The target is a bacterial WGR domain-containing protein.

Target sequence: MARVHVIDSVFKEYPSKWKLCFQWCLYDYENGKSDKGFRFIWKTPEGKLQAARGQARIPDIDAIHELTEQAKKAGWAYKGDEKTI

Starting nanobody, numbered sequentially along the chain: QVQLVESGGGLVQAGGSLRLSCAASGIDVSNYNMAWYRQDPGKQRALVARIMLFNIIYYDDSVKGRFTISRDNAKNTVHLQMNSLKPEDTAVYYCNASDPDELPSYWGQGTQVTVSS

Predicted complex (target, then binder):
């Protein structure tokens, strides 16, 4: 199990007040290794991250485009390794 | 309540150096993603350099190797060391603080940098 630290985040707020977040994260693994990567995750209207065990259902493709454009403007120029698991 | 105050701008000859400072109050710079943006007339602000949590640093390609962003936690300040300045670096420079958890971000009022040929 990896501990996840958020480096940076961009989001889109829906009328329901749920936020679809796109996050740049640092994953700390128990073996002393770490890796950086990106994830989509929901934030509740109360501001809590909704854990879905790495799964976030995204209702529209335009949200992905909008969020990835925001990330590029924020300087997210990281290229990570392929998944190890 | 949160204030970011930039200083260190001015007029300098091409090839010269300037050191911009951003003094923060109301936040702890060690907990924020801190950045310098520039604004040209009629354009949106563009990211120049960013020092993020875990000391992850980004530079725009146009300044890499010439500019250095750093954080001084004891003085609660962020700096941009600008070396080998070019006329193209002329702009208003803004300090920005953003929280990775999407809390409100904060902006300074900007400092003018003018590089003469």
């Amino acid at each position: 199990m990896a501990r996840v630290h958020v480096i940076d985040s961009v989001f889109k707020e829906y009328p329901s007040k749920w936020k679809l977040c796109f996050q740049w994260c640092l994953y700390d693994y128990e073996n002393g290794k770490s890796d950086k990567g990106f994830r989509f995750i929901w934030k509740t209207p109360e501001g809590k991250l909704q854990a879905a065990r790495g799964q976030a259902r995204i209702p529209d493709i335009d949200a992905i485009h909008e969020l990835t454009e925001q990330a590029k403007k924020a300087g997210w120029a990281y290229k990570g390794d392929e998944k190890t698991i | 309540q949160v204030q970011l105050v930039e200083s260190g701008g001015g007029l300098v000859q091409a090839g010269g150096s300037l050191r911009l400072s951003c003094a923060a109050s109301g936040i702890d710079v060690s907990n924020y993603n801190m950045a310098w943006y520039r604004q040209d007339p009629g354009k949106q602000r563009a990211l120049v350099a960013r020092i993020m949590l875990f000391n992850i640093i980004y530079y725009d390609d146009s300044v890499k190797g010439r500019f250095t962003i750093s954080r001084d936690n004891a003085k609660n300040t962020v700096h941009l060391q600008m070396n080998s300045l070019k006329p193209e670096d002329t702009a208003v420079y803004y300090c920005n603080a953003s929280d990775p958890d999407e809390l409100p971000s904060y902006w300074g009022q900007g400092t003018q940098v003018t590089v003469s040929s």

All structures and effects on binding described here are computed predictions, not measurements.

Round 1 mutates the binder's Phe54 to Leu and Tyr58 to Arg, both in CDR2. Phe54 rests against target His5, Ile7 and Leu26, and Tyr58 lies over Gly75 in a target loop. Binding-wise, the variant is predicted to be impaired, so the starting design remains the parent. It has no reliable placement on the target. Leucine may cover the strand residues less well than a flat ring, though the arginine could also be responsible.

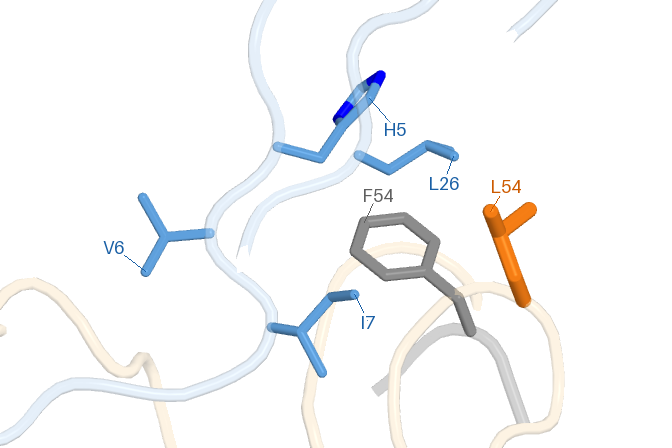
Phe54 to Leu, with the old side chain gray, the new one orange, and target His5, Val6, Ile7 and Leu26 blue. In every panel, a dashed line is a polar contact in that particular model; the text goes by what most predictions agree on, which may be fewer bonds.

Round 2 combines Ile56 to Lys with Pro100 to Leu and Asp101 to Tyr in CDR3. Ile56 contacts target Ile7, Trp24 and Lys36, Pro100 skims target Val6 through Ser9, and the Asp101 backbone hydrogen-bonds to target Lys43. As modelled, this variant may well bind less tightly than the parent. Its new contacts are uncertain, but a lysine beside hydrophobic residues and the target's own Lys36 is a plausible liability.

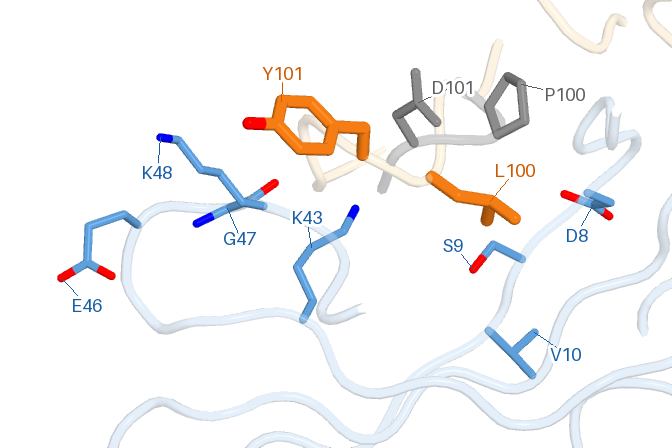
Asp101 to Tyr and Pro100 to Leu, overlaid on the parent's pose near target Asp8, Ser9 and Lys43.

Round 3 makes Tyr32 to Asn and Asn33 to Ala in CDR1, plus Ile56 to Val. Tyr32 has no lasting contact, Asn33 hydrogen-bonds to target Asp8 and the Ile7 backbone, and Ile56 meets target Ile7, Trp24 and Lys36. Predicted affinity is improved over the parent, and all three mutations carry forward.

Asn32 stays off the interface, Ala33 grazes target Asp8, and Val56 keeps target Ile7 and Trp24. Binder Leu53 gains a backbone-to-backbone hydrogen bond with target Ile7, while Arg50 and Met52 settle against target Ala74 and Asp8, respectively. Binder Glu102 loses its bonds to target Ser9 and Lys43 and its close contact with Phe11. Smaller side chains may let CDR2 sit closer to the target strand, but no single mutation can be credited.

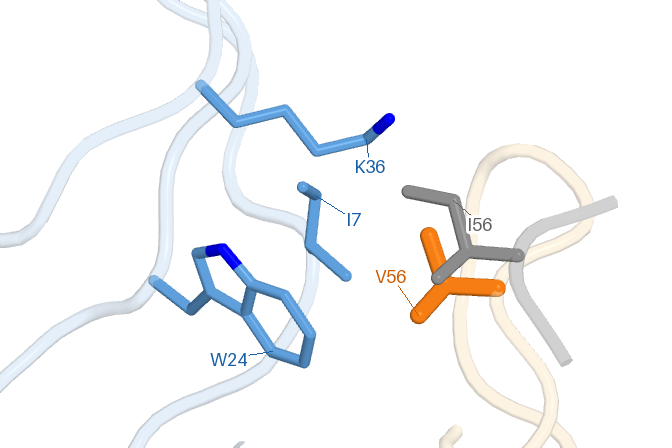
Ile56 to Val beside target Ile7, Trp24 and Lys36.

Round 4 changes Leu53 to Trp and Phe54 to Tyr. Leu53 lies against target Ile7 as well as bonding to its backbone, and Phe54 covers target His5, Ile7 and Leu26. Should this pair be adopted, the target is expected to be held far more weakly, so the parent stays. No dependable pose emerges. The bulky tryptophan may disturb the backbone pairing, although this round cannot separate the two mutations.

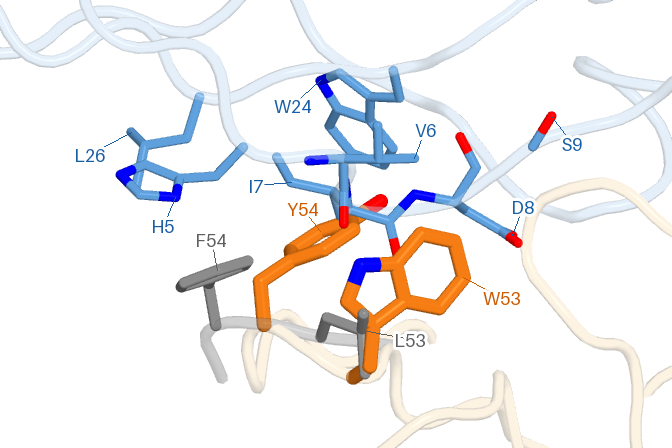
Leu53 to Trp and Phe54 to Tyr, overlaid on the parent's pose near target His5, Ile7, Trp24 and Leu26.

Round 5 tries Phe54 to Asn, Asp101 to Glu and Leu103 to Val. Phe54 occupies the same patch, Asp101 now has a salt bridge to target Lys43 and a backbone hydrogen bond to target Lys19, and Leu103 touches target Phe11 and Glu13. With these mutations, computed affinity decreases sharply, and none is kept. The binding geometry is unresolved, but shrinking both Phe54 and Leu103 probably removes useful hydrophobic surface.

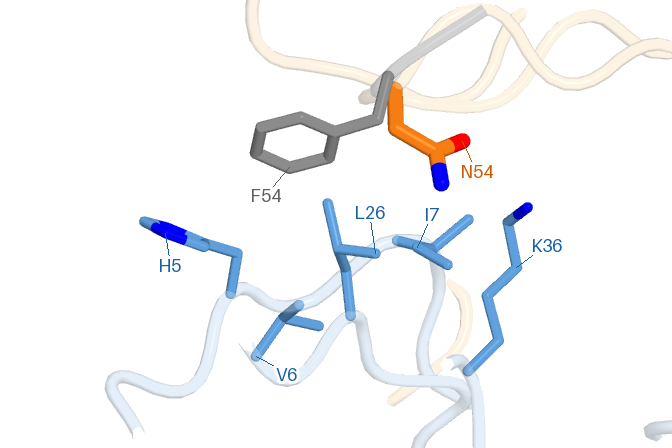
Phe54 to Asn, overlaid on the parent's pose near target His5, Ile7 and Leu26.

Round 6 mutates Met52 to Arg and Leu103 to Tyr. Met52 sits against target Asp8 and Trp24, and Leu103 against target Phe11 and Glu13. Adding these to the binder should, by prediction, make binding much weaker. The variant cannot be placed with confidence. Arginine might seem a partner for target Asp8, but its charge may be hard to bury beside Trp24, and the tyrosine may also fit poorly.

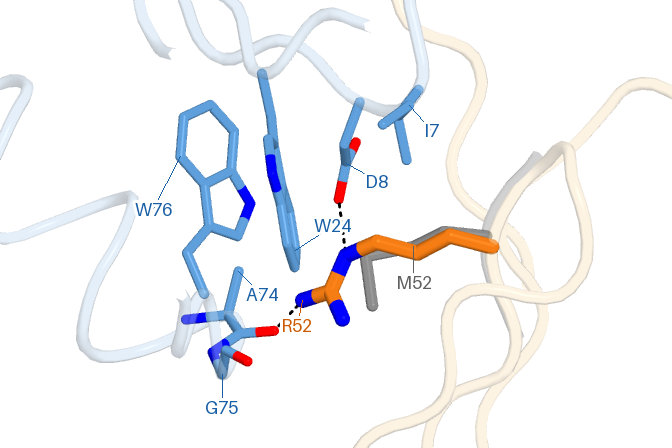
Met52 to Arg among target Ile7, Asp8, Trp24 and Trp76.

Round 7 brings Ala33 to Lys, Leu53 to Tyr and Tyr58 to Asn. Ala33 brushes target Asp8, Leu53 pairs with target Ile7, and Tyr58 covers target Gly75. In terms of predicted binding, the variant is severely impaired. There are no trustworthy contacts to explain this. A long lysine at 33 or a ring at 53 could crowd the approach to the target strand.

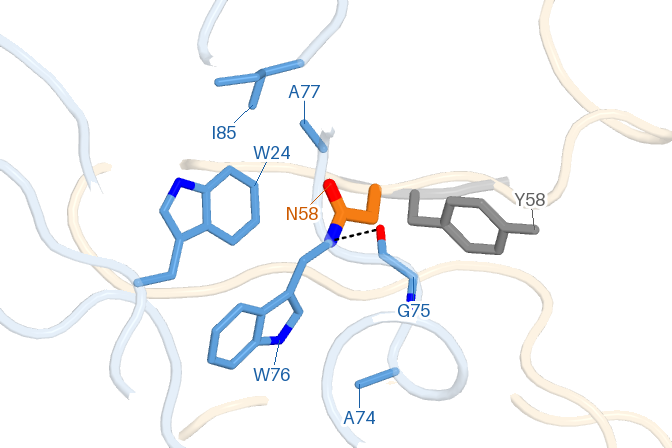
Tyr58 to Asn near target Trp24, Ala74, Gly75 and Trp76.

Round 8 pairs Phe54 to Thr with Pro100 to Leu. Phe54 contacts target His5, Ile7 and Leu26, and the Pro100 backbone hydrogen-bonds to target Lys43. On the prediction, this variant may well bind far less tightly than the parent. Its pose is uncertain. Threonine probably cannot span the surface the ring covers, and losing proline may loosen CDR3. Both positions also figure in earlier setbacks, though never alone.

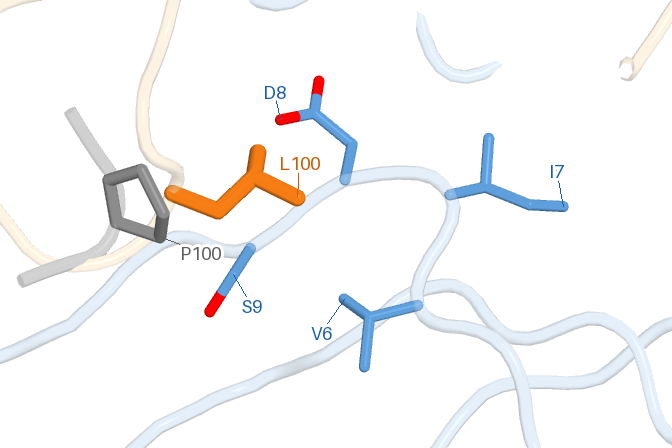
Pro100 to Leu beside target Val6, Ile7, Asp8 and Ser9.

Round 9 makes Leu53 to Asp and Glu102 to Leu. Leu53 engages target Ile7, whereas Glu102 only just reaches target Phe11 and Lys19. Modelled affinity is diminished versus the parent, and the pair is dropped. No clear bound arrangement is found. A likely cost is the charged aspartate, which would be a poor neighbor for the hydrocarbon side chain of target Ile7.

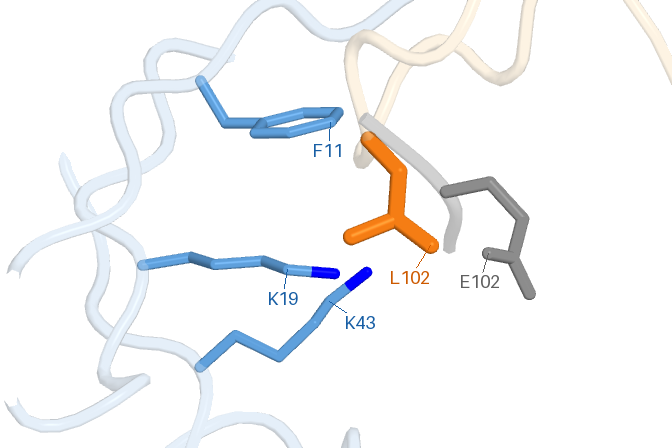
Glu102 to Leu, overlaid on the parent's pose near target Phe11, Lys19 and Lys43.

Round 10 combines Arg50 to Lys, Leu53 to Ile and Asp99 to Tyr. Arg50 leans on target Ala74, Leu53 pairs with target Ile7, and Asp99 has marginal contact with target Phe11. Should these be adopted, the target is predicted to be held more weakly. Without a reliable pose the cause stays open. Isoleucine branches next to the backbone and might strain the pairing at 53, even though it is as hydrophobic as leucine.

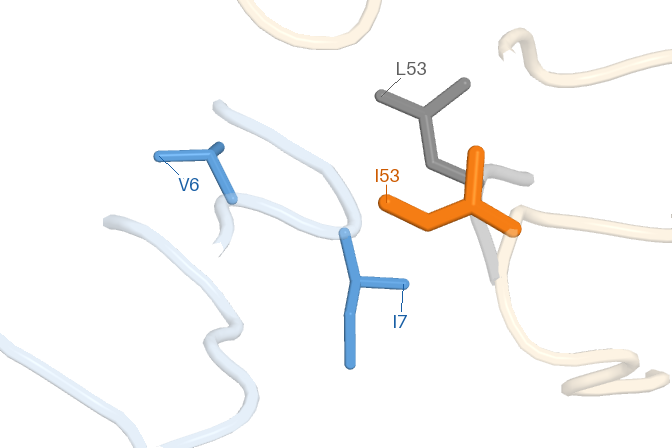
Leu53 to Ile beside target Val6 and Ile7.

Round 11 changes Tyr58 to Glu and Leu103 to Ile. Tyr58 rests on target Gly75, and Leu103 on target Phe11 and Glu13. With this pair, affinity is expected to fall steeply, leaving the round 3 design as parent. The new contacts cannot be read with confidence. Position 103 may need leucine's particular shape, or a negative charge at 58 may suit the target loop badly.

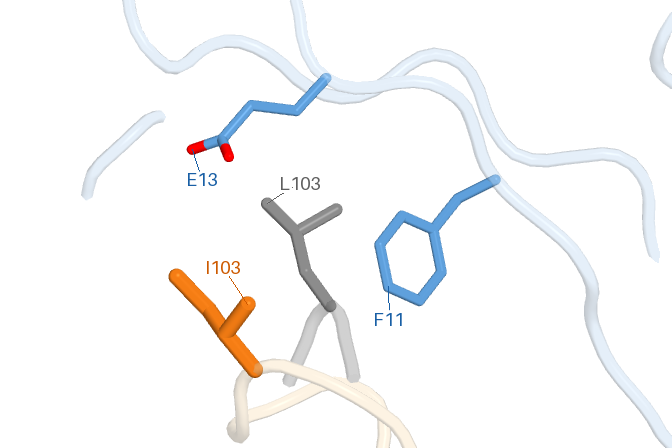
Leu103 to Ile, overlaid on the parent's pose near target Phe11 and Glu13.

Round 12 mutates Phe54 to Tyr and Asp101 to Tyr. Phe54 covers target His5, Ile7 and Leu26, while Asp101 bridges to target Lys43 and bonds through its backbone to target Lys19. Adding both to the binder should make predicted binding much tighter, and the variant becomes the parent.

Tyr54 keeps the ring's contacts and adds a hydrogen bond to target His5. Tyr101 gives up the salt bridge, lies against target Val6 and hydrogen-bonds to that residue's backbone, while its own backbone bonds to target Lys43. Binder Pro100 gains contact with target Asp8 and a backbone hydrogen bond to Ser9, and binder Leu103 reaches target Lys19. Tyrosine plausibly suits this strand by offering both a flat surface and a polar tip. Each mutation appeared earlier in a losing combination, in rounds 4 and 2, so their companions or the different parent may explain those losses.

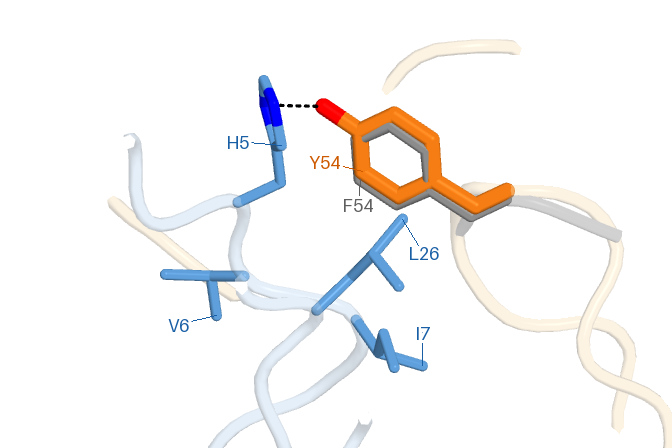
Phe54 to Tyr beside target His5, Val6, Ile7 and Leu26.

Round 13 tries Met52 to Leu, Leu53 to Ile and Tyr101 to Arg. Met52 touches target Ile7, Asp8 and Trp24, Leu53 pairs with target Ile7, and Tyr101 engages target Val6 and Lys43. Binding-wise, the variant is computed to be greatly impaired. It finds no convincing pose. Altered branching at 52 and 53 may spoil a close fit, and arginine would bring positive charge near target Lys43.

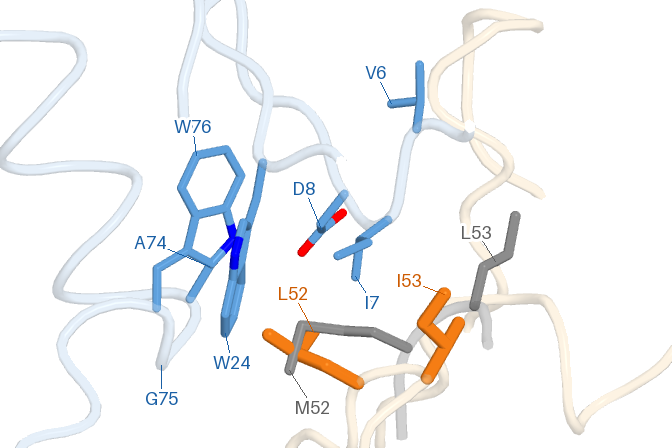
Met52 to Leu and Leu53 to Ile near target Val6, Ile7, Asp8 and Trp24.

Round 14 makes Leu53 to Ile, Val56 to Pro and Leu103 to Gly. Leu53 contacts target Ile7, Val56 target Ile7 and Trp24, and Leu103 target Phe11, Lys19 and Lys43. The modelled variant may well bind far less tightly than the parent. Its placement is unreliable, and each mutation is suspect: glycine removes a contacting side chain, proline may distort CDR2, and isoleucine at 53 again accompanies a loss.

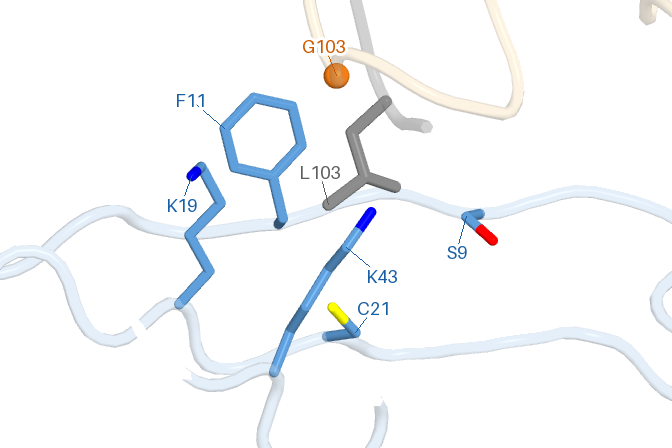
Leu103 to Gly, overlaid on the parent's pose near target Phe11, Lys19 and Lys43.

Round 15 pairs Met52 to Phe with Leu103 to Thr. Met52 lies among target Ile7, Asp8 and Trp24, and Leu103 among target Phe11, Lys19 and Lys43. Predicted affinity is diminished versus the parent, which is retained. Phe52 keeps the methionine's contacts and extends to target Gly75 and Trp76, and Pro100 adds contact with target Ser9, but Thr103 has no stable hold on the target. The loss at 103 may outweigh those additions, or the larger ring may touch more without fitting better.

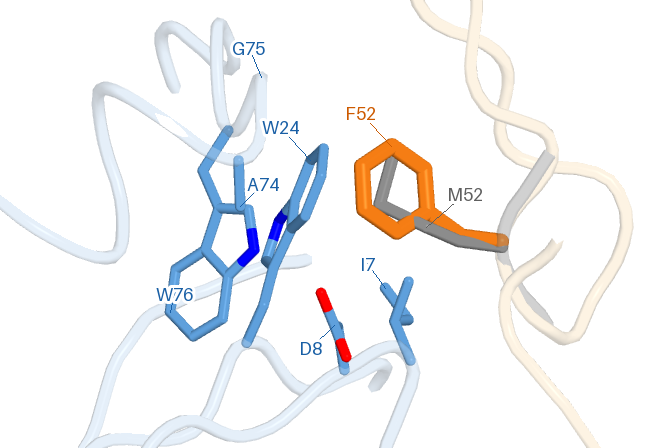
Met52 to Phe among target Ile7, Asp8, Trp24, Gly75 and Trp76.

Round 16 combines Tyr58 to Gly, Glu102 to Thr and Pro104 to Asp. Tyr58 covers target Gly75, Glu102 grazes target Lys43, and Pro104 makes no consistent contact. With these adopted, the target is predicted to be held more tightly, and the variant becomes the parent. Gly58 and Thr102 only brush target Gly75 and Lys43, respectively, Asp104 stays clear, and Pro100 gains contact with target Val6. These contacts do little to explain the gain, which might reflect a change in the shape of CDR3.

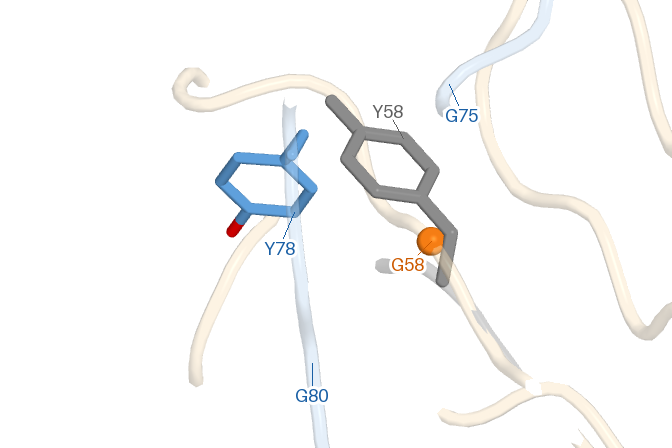
Tyr58 to Gly near target Gly75, Tyr78 and Gly80.

Round 17 mutates Gly58 to Tyr and Tyr101 to Asp, restoring the starting residues. Gly58 scarcely reaches target Gly75, and Tyr101 engages target Val6 and Lys43. In the event of both changes, predicted affinity stays roughly put, and the parent is kept. Tyr58 covers target Gly75 again, Asp101 trades the target Val6 contacts for a salt bridge to Lys43, and Pro100 loses its hydrogen bond to target Ser9. The mutations may offset each other, or both positions may accept either residue. The latter would point to Tyr54 as the main contributor in round 12, but no variant isolates it.

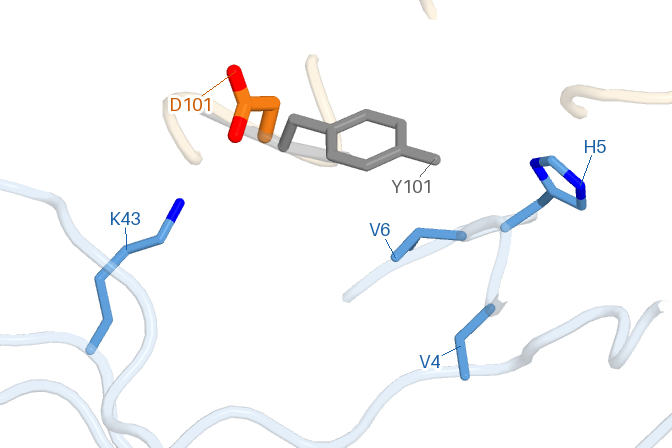
Tyr101 to Asp near target Val4, His5, Val6 and Lys43.

The best design is the round 16 variant, which carries Asn32, Ala33 and Val56 from round 3, Tyr54 and Tyr101 from round 12, and its own Gly58, Thr102 and Asp104. It is predicted to bind far better than the start, with moderate confidence in the modelled interface.

Final sequence: QVQLVESGGGLVQAGGSLRLSCAASGIDVSNNAMAWYRQDPGKQRALVARIMLYNVIGYDDSVKGRFTISRDNAKNTVHLQMNSLKPEDTAVYYCNASDPYTLDSYWGQGTQVTVSS

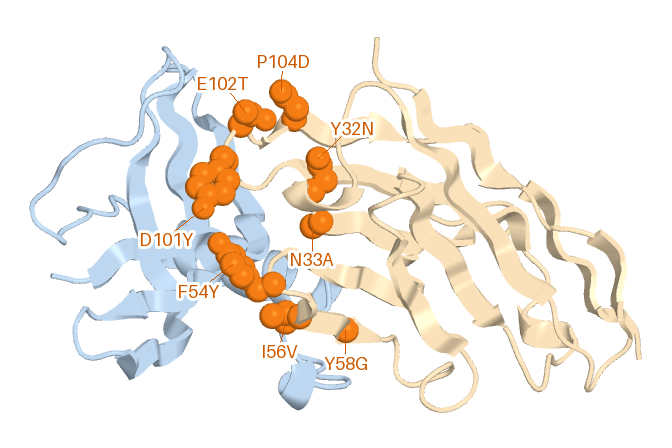
The final complex, with the target pale blue, the binder pale orange and side chains that differ from the start as orange spheres.

The predictions favor a binder that fits CDR2 and CDR3 closely against the target strand around His5 to Ser9. In CDR2 they favor leucine at 53, with its backbone paired to target Ile7, and an aromatic ring at 54, where tyrosine contacts target Leu26 and hydrogen-bonds to His5. Modest hydrophobic side chains, Met52 and Val56, cover target Ile7 and Trp24. Binder Arg50 forms a salt bridge with target Asp8 and a hydrogen bond to the backbone of target Ala74, a residue that framework Leu47 also touches.

In CDR3 they favor proline at 100 against target Val6 and Asp8, and leucine at 103 against target Phe11 and Lys43. Position 101 appears able to use either tyrosine toward target Val6 or aspartate toward target Lys43, and position 58 accommodates glycine or tyrosine. The predictions disfavor variants with charge at 52, 53 or 56, no ring at 54, or any tested replacement of Leu53, Pro100 or Leu103, even a conservative one. Because every round changes several residues together, each of these preferences remains an inference.